A nanobody against a SiaC family domain, mutant by mutant

The surface covered by this nanobody was a patch of β-strands and their connecting loops, where hydrophobic side chains lay among small polar ones. It belonged to a SiaC family regulatory phosphoprotein domain-containing protein from Ekhidna. All structures were modelled, and every effect on binding was judged from those models, not measured.

Target sequence: MSENEDVIPSVRFNPSTGLLKIEGRSAMRDVQDFYLPIIEQVKNTTVPTFIVEIKLEHFDTGTMKCLFLLMKELKEKQAMGAMIMVRWFSEAGDEDHRELGEDLESRSDLKFNYVSK

Starting nanobody: QVQLVETGGGSVQAGDSLTLSCAASERIEDFSWIGWYRQVPGKEREPVAALLVEEDITNYADSVEGRFTISRDNAKNTMYLRMSSLKPEDTAVYYCAAIRGSTTPYGFPYWGQGTQVTVSS

The two are predicted to dock like this:
């Protein structure tokens, strides 16, 4: 195939605890086909807390838009009484990567914890 | 039926520390989630601290971050809330809560009876 092969992250969701882990690299065509089912699982899960770990070493603009859609769903869960925390992982000193997390936090009005690797 | 019993509440001065305990009738390991909520009269119950049991991951409300610590002692079937640098705004009834290892259709199916914490300035 072409030089622009899709790179798909690891995603693990535990519906008993509300722990969602998105890890690796995320650059793909049809990005919504990958993320919308995950967002739907979150929508259909009722638990007292959601902790979302975003550990993406590389991601594209389409991924960022899907992460925002995920944040909107988490905001709905917060409105229903769930305690939400997003753990945003970045390399120490990678200011640009951290700023992307801060932008997402500002737009979502959710609590982010910033974790340096 | 899960029973949760809080102890350790009381009256203290601003700046003091206080540790709440919550004894469970089952092993802590049988829960997926344990946590603490608090309620000021006339307001809705609000979350304070949570611990994901298997993962040992904690989460705190912004108002208590850095001052409160949730923990557990599995051998004693007990969870704790260590509260330091207490403020008058922390005055509330504190409830422990737990969710069994299976998913429920709503929030916190098991609650303790509550213990009062009063912080005087």
């Amino acid at each position: 195939m072409s030089e622009n092969e899709d790179v798909i992250p690891s995603v693990r969701f535990n519906p008993s605890t509300g722990l969602l882990k998105i890890e690796g690299r995320s650059a793909m065509r049809d990005v919504q086909d990958f993320y919308l089912p995950i967002i739907e699982q979150v929508k259909n899960t009722t638990v007292p807390t959601f902790i979302v770990e975003i550990k993406l070493e590389h991601f594209d603009t389409g991924t960022m838009k899907c992460l925002f859609l995920l944040m909107k769903e988490l905001k709905e869960k917060q409105a229903m009484g769930a305690m939400i925390m997003v753990r945003w992982f970045s390399e120490a000193g990678d200011e640009d990567h951290r700023e992307l997390g801060e932008d997402l936090e500002s737009r979502s009005d959710l609590k982010f914890n910033y974790v340096s690797k | 039926q899960v029973q949760l019993v809080e102890t350790g509440g009381g009256s203290v001065q601003a700046g003091d520390s206080l540790t709440l305990s919550c004894a469970a009738s089952e092993r802590i390991e049988d829960f997926s989630w344990i946590g603490w909520y608090r309620q000021v009269p006339g307001k809705e119950r609000e979350p304070v601290a949570a611990l994901l049991v298997e993962e040992d991951i904690t989460n705190y409300a912004d108002s208590v971050e850095g001052r409160f610590t949730i923990s557990r002692d599995n051998a004693k079937n007990t969870m704790y809330l260590r509260m330091s640098s207490l403020k008058p705004e922390d005055t509330a009834v504190y409830y422990c809560a737990a969710i069994r290892g299976s998913t429920t259709p709503y929030g916190f199916p098991y609650w303790g009876q509550g213990t009062q914490v009063t912080v005087s300035s």

Numbering runs sequentially along each chain, without an antibody scheme. At the start, the binder's CDR1 loop lay against target Ser16, Pro48 and Thr49, and CDR2 covered Thr17, Leu19, Ile51 and Met85. Ile99 of CDR3 rested on target Pro48. In the binder's framework, Pro47 met target Met83, while Asp62 and Glu65 formed salt bridges with target Lys111. Each mutant was built on the best design so far and compared with it.

1. The mutant p.Ser32Glu/p.Ile99Leu/p.Gly107Asp was predicted to bind worse. Binder Ser32 had hydrogen-bonded to the backbone of target Ser16, Ile99 had packed against Pro48, and Gly107 had only grazed Thr46. The mutant could not be placed reliably on the target. New negative charges beside uncharged loop residues may have been unwelcome, but the substitutions could not be separated, and the starting design was retained.

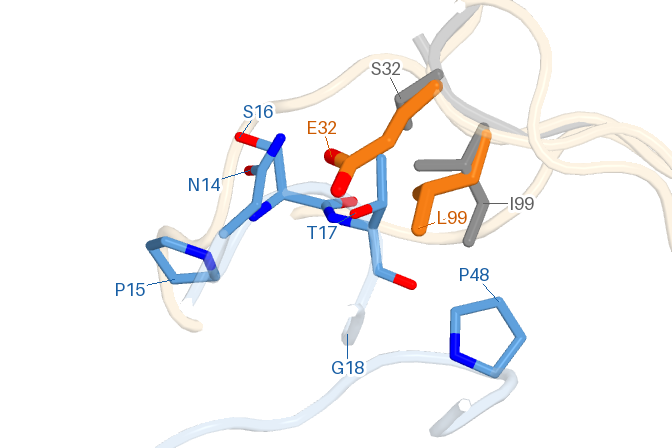
Binder p.Ser32Glu/p.Ile99Leu overlaid on the earlier pose near target Ser16, Thr17 and Pro48, with old side chains gray, new ones orange and target residues blue. In every panel, a dashed line is a polar contact in that particular model; the text follows the consensus of the predictions, so the two can differ.

2. With p.Asp30Ser/p.Trp33Val, predicted binding was greatly improved. Both positions lie in CDR1, and residue 30 had no lasting contact with the target before or after. Binder Trp33 had rested on target Pro48 and Thr49, whereas Val33 packed against Thr17. Removing the bulky indole may have let the loop settle more comfortably, although a contribution from Ser30 could not be excluded. Both substitutions were carried forward.

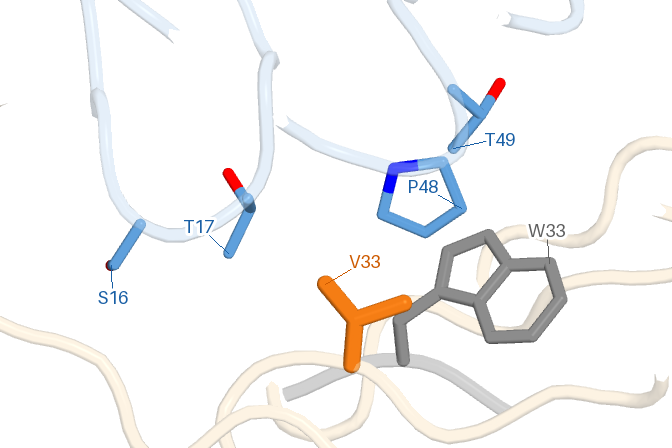
Binder p.Trp33Val among target Ser16, Thr17, Pro48 and Thr49.

3. The substitution p.Val33Ile left predicted binding essentially unchanged. Binder Ile33 kept the contact with target Thr17 and also reached Val47 and Pro48, while binder Asn59 gained a hydrogen bond to the backbone of target Met83. The site apparently accepted either β-branched hydrophobic residue, and extra contacts did not in themselves make a better design. Val33 stayed.

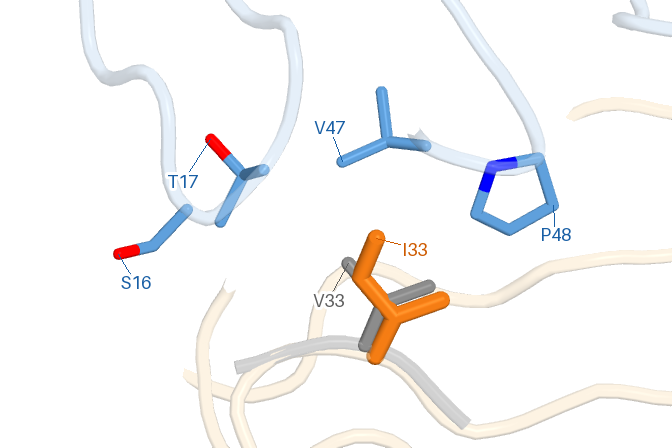
Binder p.Val33Ile beside target Thr17, Val47 and Pro48.

4. The mutant p.Ser32Leu/p.Ser102Ile/p.Pro105His ranked far lower. Binder Ser32 had been hydrogen-bonded to target Ser16. In CDR3, Ser102 had brushed Pro15 and Ser16, and Pro105 had packed on Asn44 and shared a backbone hydrogen bond with Thr46. No trustworthy complex emerged. Larger side chains might have crowded the target's loops, or losing proline might have loosened CDR3. None of these substitutions was kept.

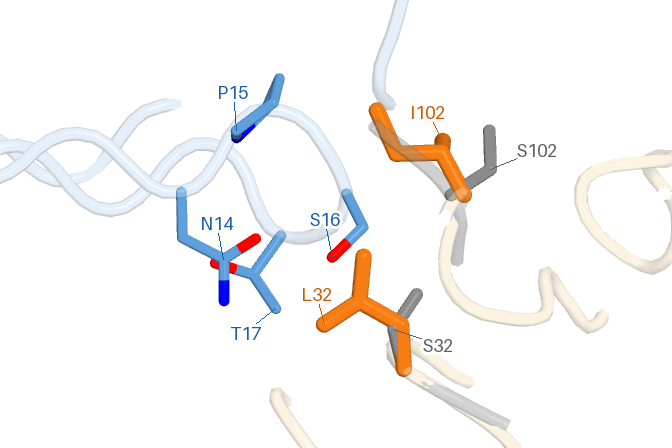
Binder p.Ser32Leu/p.Ser102Ile overlaid on the earlier pose by target Pro15, Ser16 and Thr17.

5. On its own, p.Asn59Arg was predicted to impair binding severely. Binder Asn59, in CDR2, had hydrogen-bonded to target Thr49 and Lys111 and packed on Met85. With arginine, the binder's position became uncertain. A plausible reading was that a positive charge fitted poorly beside Lys111 and the hydrophobic Met85, and the substitution was discarded.

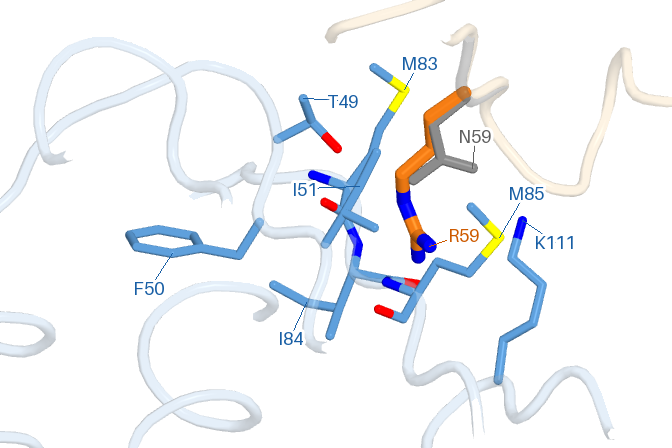
Binder p.Asn59Arg overlaid on the earlier pose among target Thr49, Met83, Met85 and Lys111.

6. The mutant p.Ser32Asn ranked about level with the best design so far. Binder Asn32 still packed against target Ser16 but lacked serine's hydrogen bond to its backbone. That bond therefore seemed dispensable, provided a fairly compact residue remained there. With nothing gained, Ser32 was retained.

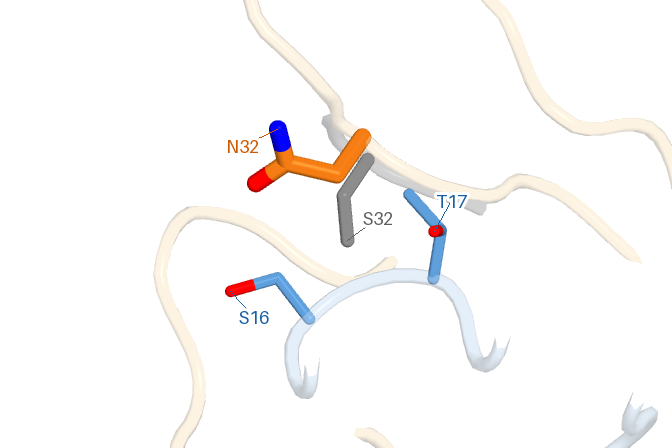
Binder p.Ser32Asn next to target Ser16 and Thr17.

7. Predicted binding was sharply reduced by p.Leu52Gln. Binder Leu52, in CDR2, had nestled against target Thr17, Leu19 and Ile51, and the mutant had no dependable binding mode. Glutamine is close to leucine in size, but its amide needs hydrogen-bond partners that this largely nonpolar patch probably could not supply. Because the substitution came alone, it was good evidence for the importance of Leu52, which stayed.

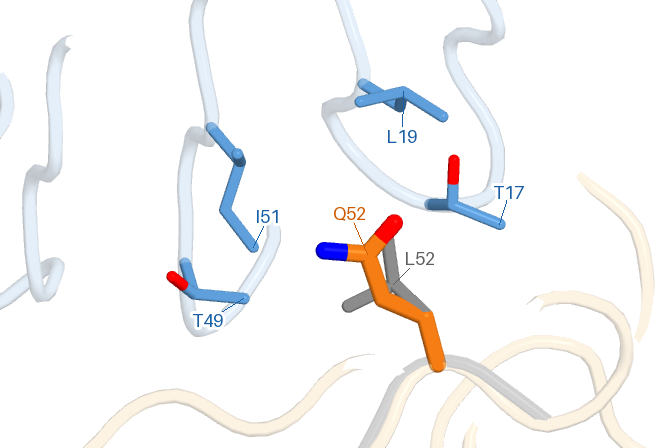
Binder p.Leu52Gln overlaid on the earlier pose against target Thr17, Leu19, Thr49 and Ile51.

8. The mutant p.Ile57Leu was predicted to bind better. Both isomers, at this CDR2 position, packed against target Leu19 and Ile51. Binder Asn59 gained a hydrogen bond to the backbone of target Met83, but that had also appeared in mutant 3 without benefit, so the contacts did not explain the gain. Leucine branches farther from the backbone and may simply have fitted the surface more closely. This became the best design so far.

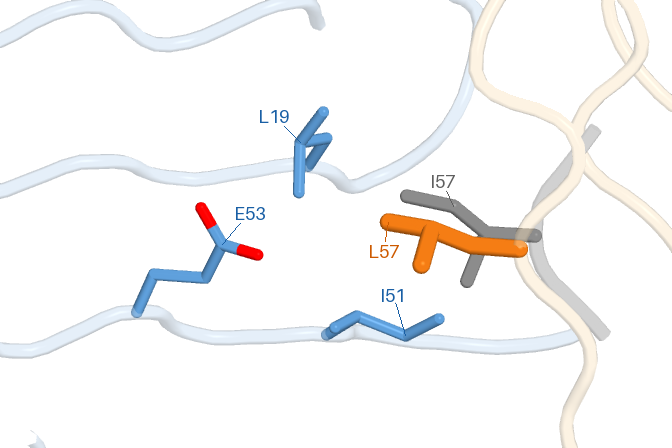
Binder p.Ile57Leu beside target Leu19, Ile51 and Glu53.

9. The substitution p.Asn59Trp was predicted to improve binding. Binder Asn59 had hydrogen-bonded to target Thr49, Lys111 and the Met83 backbone, and had packed on Ile51 and Met85. Trp59 instead lay against Met83 and hydrogen-bonded to the backbone of Ile84. Nearby, binder Ala50 switched from target Thr49 to Met83, Leu52 picked up Thr49, and Glu54 bonded to Asn14. An indole offers a broad face for methionine together with a hydrogen-bond donor, which probably suited this strand. Its success also suggested that arginine's problem had been charge or flexibility more than size. Trp59 was carried forward.

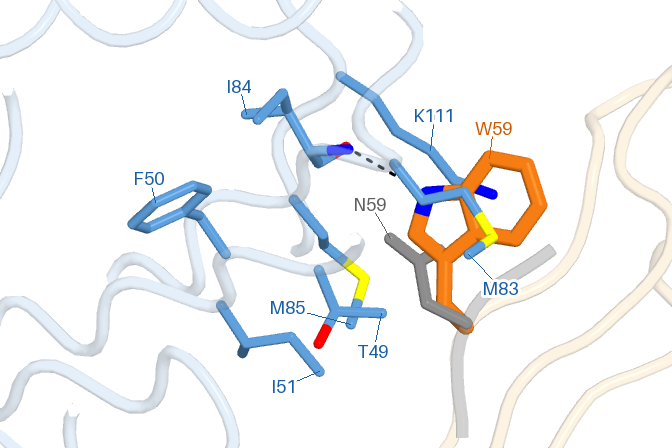
Binder p.Asn59Trp among target Thr49, Met83, Ile84, Met85 and Lys111.

10. The mutant p.Ser32Glu/p.Ser102Thr was predicted to bind much worse. Binder Ser32 had bonded to target Ser16, and Ser102 had by now formed hydrogen bonds with both the side chain and backbone of Thr46. The mutant's placement was unreliable. Threonine keeps the hydroxyl, but its added methyl might have disturbed that geometry. Glu32 was also suspect after mutant 1, though it was never tested alone. Both serines stayed.

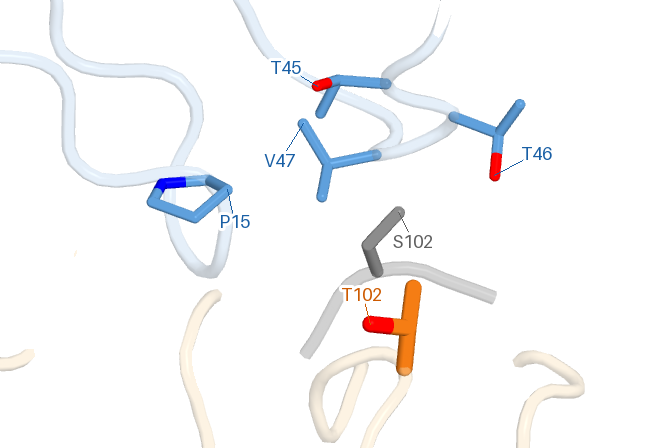
Binder p.Ser102Thr overlaid on the earlier pose near target Thr45, Thr46 and Val47.

11. A large drop in predicted binding followed p.Leu52Gly/p.Leu57Met/p.Tyr106Ile. The binder's leucines had together covered target Thr17, Leu19, Thr49 and Ile51. Its Tyr106, in CDR3, had packed on Thr46 and the helix residues Lys77 and Met80, and had hydrogen-bonded to Lys77. No convincing pose was found. Glycine would be expected to leave a cavity, and isoleucine lacks tyrosine's reach and hydroxyl, but the blame could not be divided. The mutant was dropped.

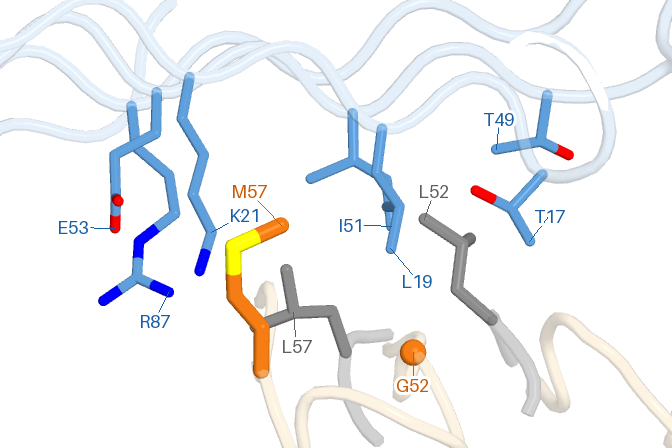
Binder p.Leu52Gly/p.Leu57Met facing target Thr17, Leu19, Thr49 and Ile51.

12. The mutant p.Leu57Phe/p.Tyr106Val ranked much lower. Even with binder Leu52 intact, it could not be docked with any certainty. A rigid phenyl ring may have fitted badly where Leu57 had met target Leu19 and Ile51, and valine was probably too short to span Thr46, Lys77 and Met80 as Tyr106 had. Either could have sufficed, and neither was kept.

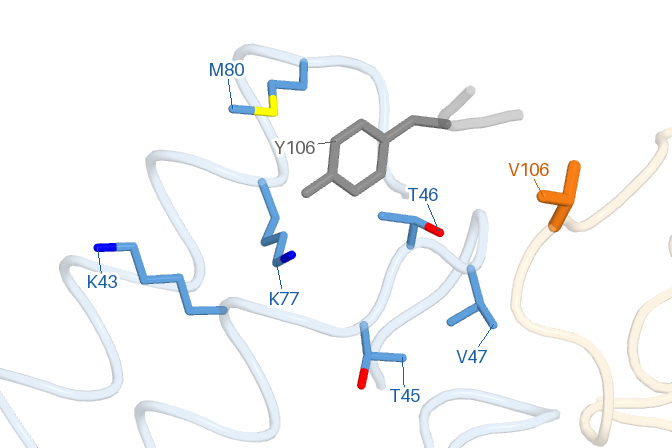
Binder p.Tyr106Val overlaid on the earlier pose near target Thr46, Lys77 and Met80.

13. With p.Ser32Pro/p.Thr103Ser/p.Gly107Ser, the design ranked higher. Binder Pro32 packed on target Ser16 without the old hydrogen bond. In CDR3, Ser103 lost the backbone bond that Thr103 had made to Thr46, and Ser107 lightly touched Pro48 where glycine had made no stable contact. Binder Tyr106 gained a backbone hydrogen bond with target Thr46 and new packing on Phe50 and Ala82, while Glu54 and Glu55 lost contacts with Asn14 and Thr17, respectively. Adding proline and replacing glycine may have stiffened the loops and seated Tyr106 better, but no single substitution could be credited. All were carried forward.

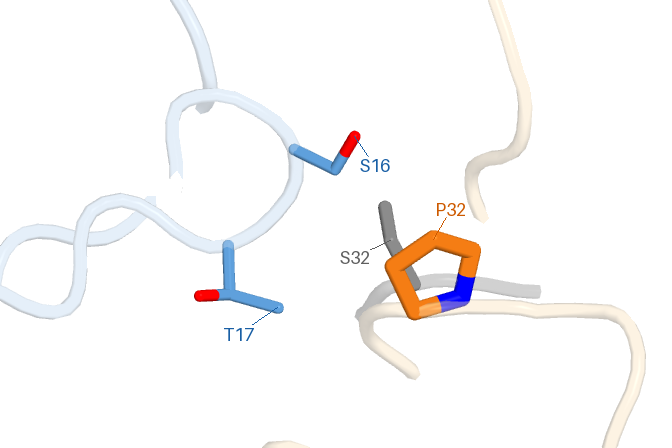
Binder p.Ser32Pro next to target Ser16 and Thr17.

14. For p.Trp59Asn/p.Tyr106Ala/p.Ser107Gly, predicted binding was reduced. The binder shifted on the target. Its Asn59 returned to target Thr49, Ile51, Met85 and Lys111, giving up tryptophan's hold on Met83 and Ile84. Ala106 and Gly107 only skimmed Thr46, so tyrosine's contacts with Phe50, Lys77, Met80 and Ala82 vanished, and binder Pro105 also left Thr46. Losing both aromatic anchors was the likely cost, and the mutant was set aside.

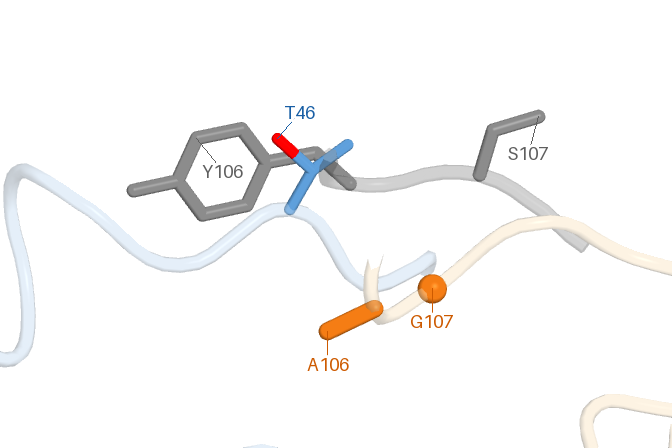
Binder p.Tyr106Ala/p.Ser107Gly near target Thr46, with the old binder overlaid on the new pose.

15. The mutant p.Pro32His/p.Tyr106Met was predicted to impair binding greatly. Binder Pro32 had sat against target Ser16, and Tyr106 had reached from Thr46 across to Lys77 and Met80. The mutant yielded no credible arrangement. Methionine is hydrophobic but lacks the flat ring and hydroxyl, and histidine may have been too bulky at position 32. Their effects were not separated, and both were rejected.

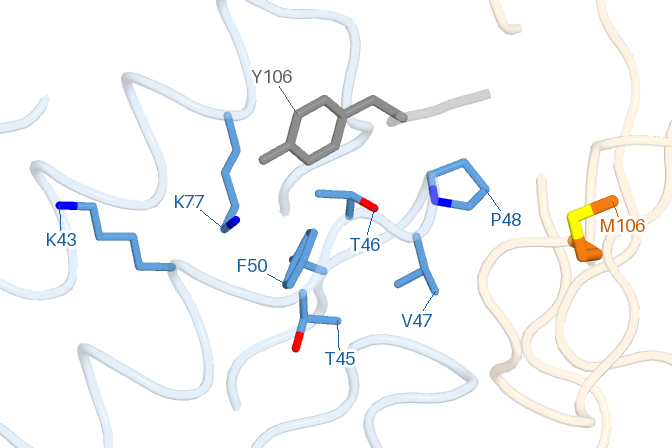
Binder p.Tyr106Met overlaid on the earlier pose among target Thr46, Pro48, Phe50 and Lys77.

16. The double reversion p.Leu57Ile/p.Trp59Asn ranked far lower. Binder Leu57 had by now packed on target Leu19, Ile51 and Arg87, whereas Ile57 reached only Ile51. Asn59 traded tryptophan's contacts for hydrogen bonds to Thr49, Lys111 and the Met83 backbone, with packing on Met85. Binder Ala50 moved from target Met83 back to Thr49, while Leu52 lost Thr49 and Pro105 lost Thr46. In agreement with mutants 8 and 9, hydrophobic fit seemed to matter more here than extra hydrogen bonds. Leu57 and Trp59 stayed.

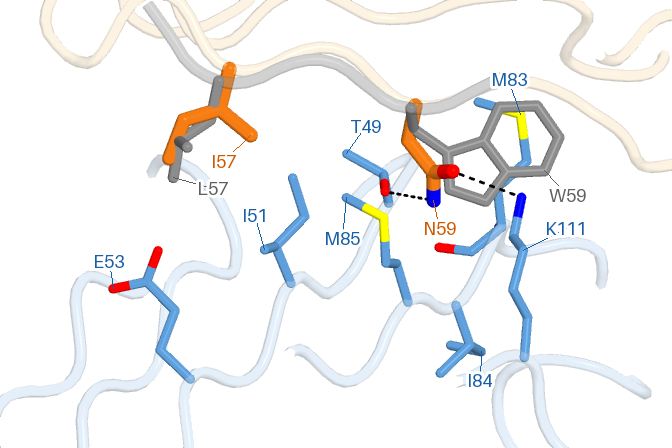
Binder p.Leu57Ile/p.Trp59Asn against target Thr49, Ile51, Met83, Met85 and Lys111.

The best design overall was mutant 13, which carried p.Asp30Ser/p.Ser32Pro/p.Trp33Val/p.Ile57Leu/p.Asn59Trp/p.Thr103Ser/p.Gly107Ser. It ranked far above the starting design, and its interface was modelled with confidence.

Final nanobody: QVQLVETGGGSVQAGDSLTLSCAASERIESFPVIGWYRQVPGKEREPVAALLVEEDLTWYADSVEGRFTISRDNAKNTMYLRMSSLKPEDTAVYYCAAIRGSSTPYSFPYWGQGTQVTVSS

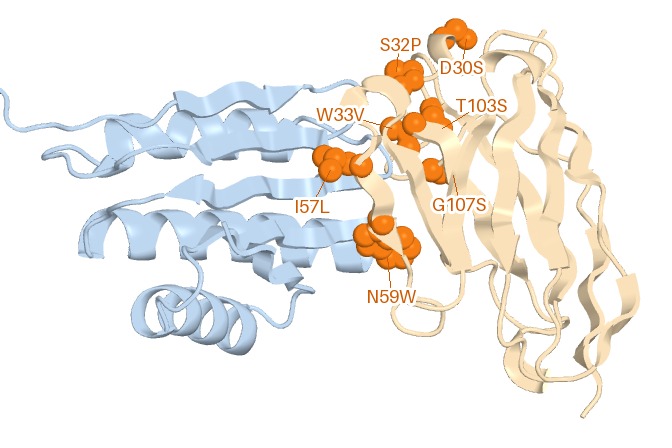
The whole final complex, with the target pale blue, the binder pale orange and side chains that differ from the start as orange spheres.

The predictions favored a binder that covered the target's strands with well-fitted hydrophobic side chains. The firmest evidence came from CDR2: leucine at 52 against target Thr17, Thr49 and Ile51, leucine at 57 against Leu19, Ile51 and Arg87, and tryptophan at 59 against Met83 and the Ile84 backbone. In CDR1 they favored compact residues, with proline, serine or asparagine at 32 beside target Ser16, and valine or isoleucine at 33 on Thr17. Binder Tyr106 appeared to anchor CDR3 between target Thr46 and the Lys77 helix, although it was only ever replaced alongside other residues. The salt bridges from binder Asp62 and Glu65 to target Lys111 persisted but were not tested.

The predictions argued most directly against polar glutamine at binder position 52 and positively charged arginine at 59. More tentatively, because the substitutions came in groups, they disfavored long or bulky residues at 32, tryptophan at 33, anything larger than serine at 102, and the loss of tyrosine at 106.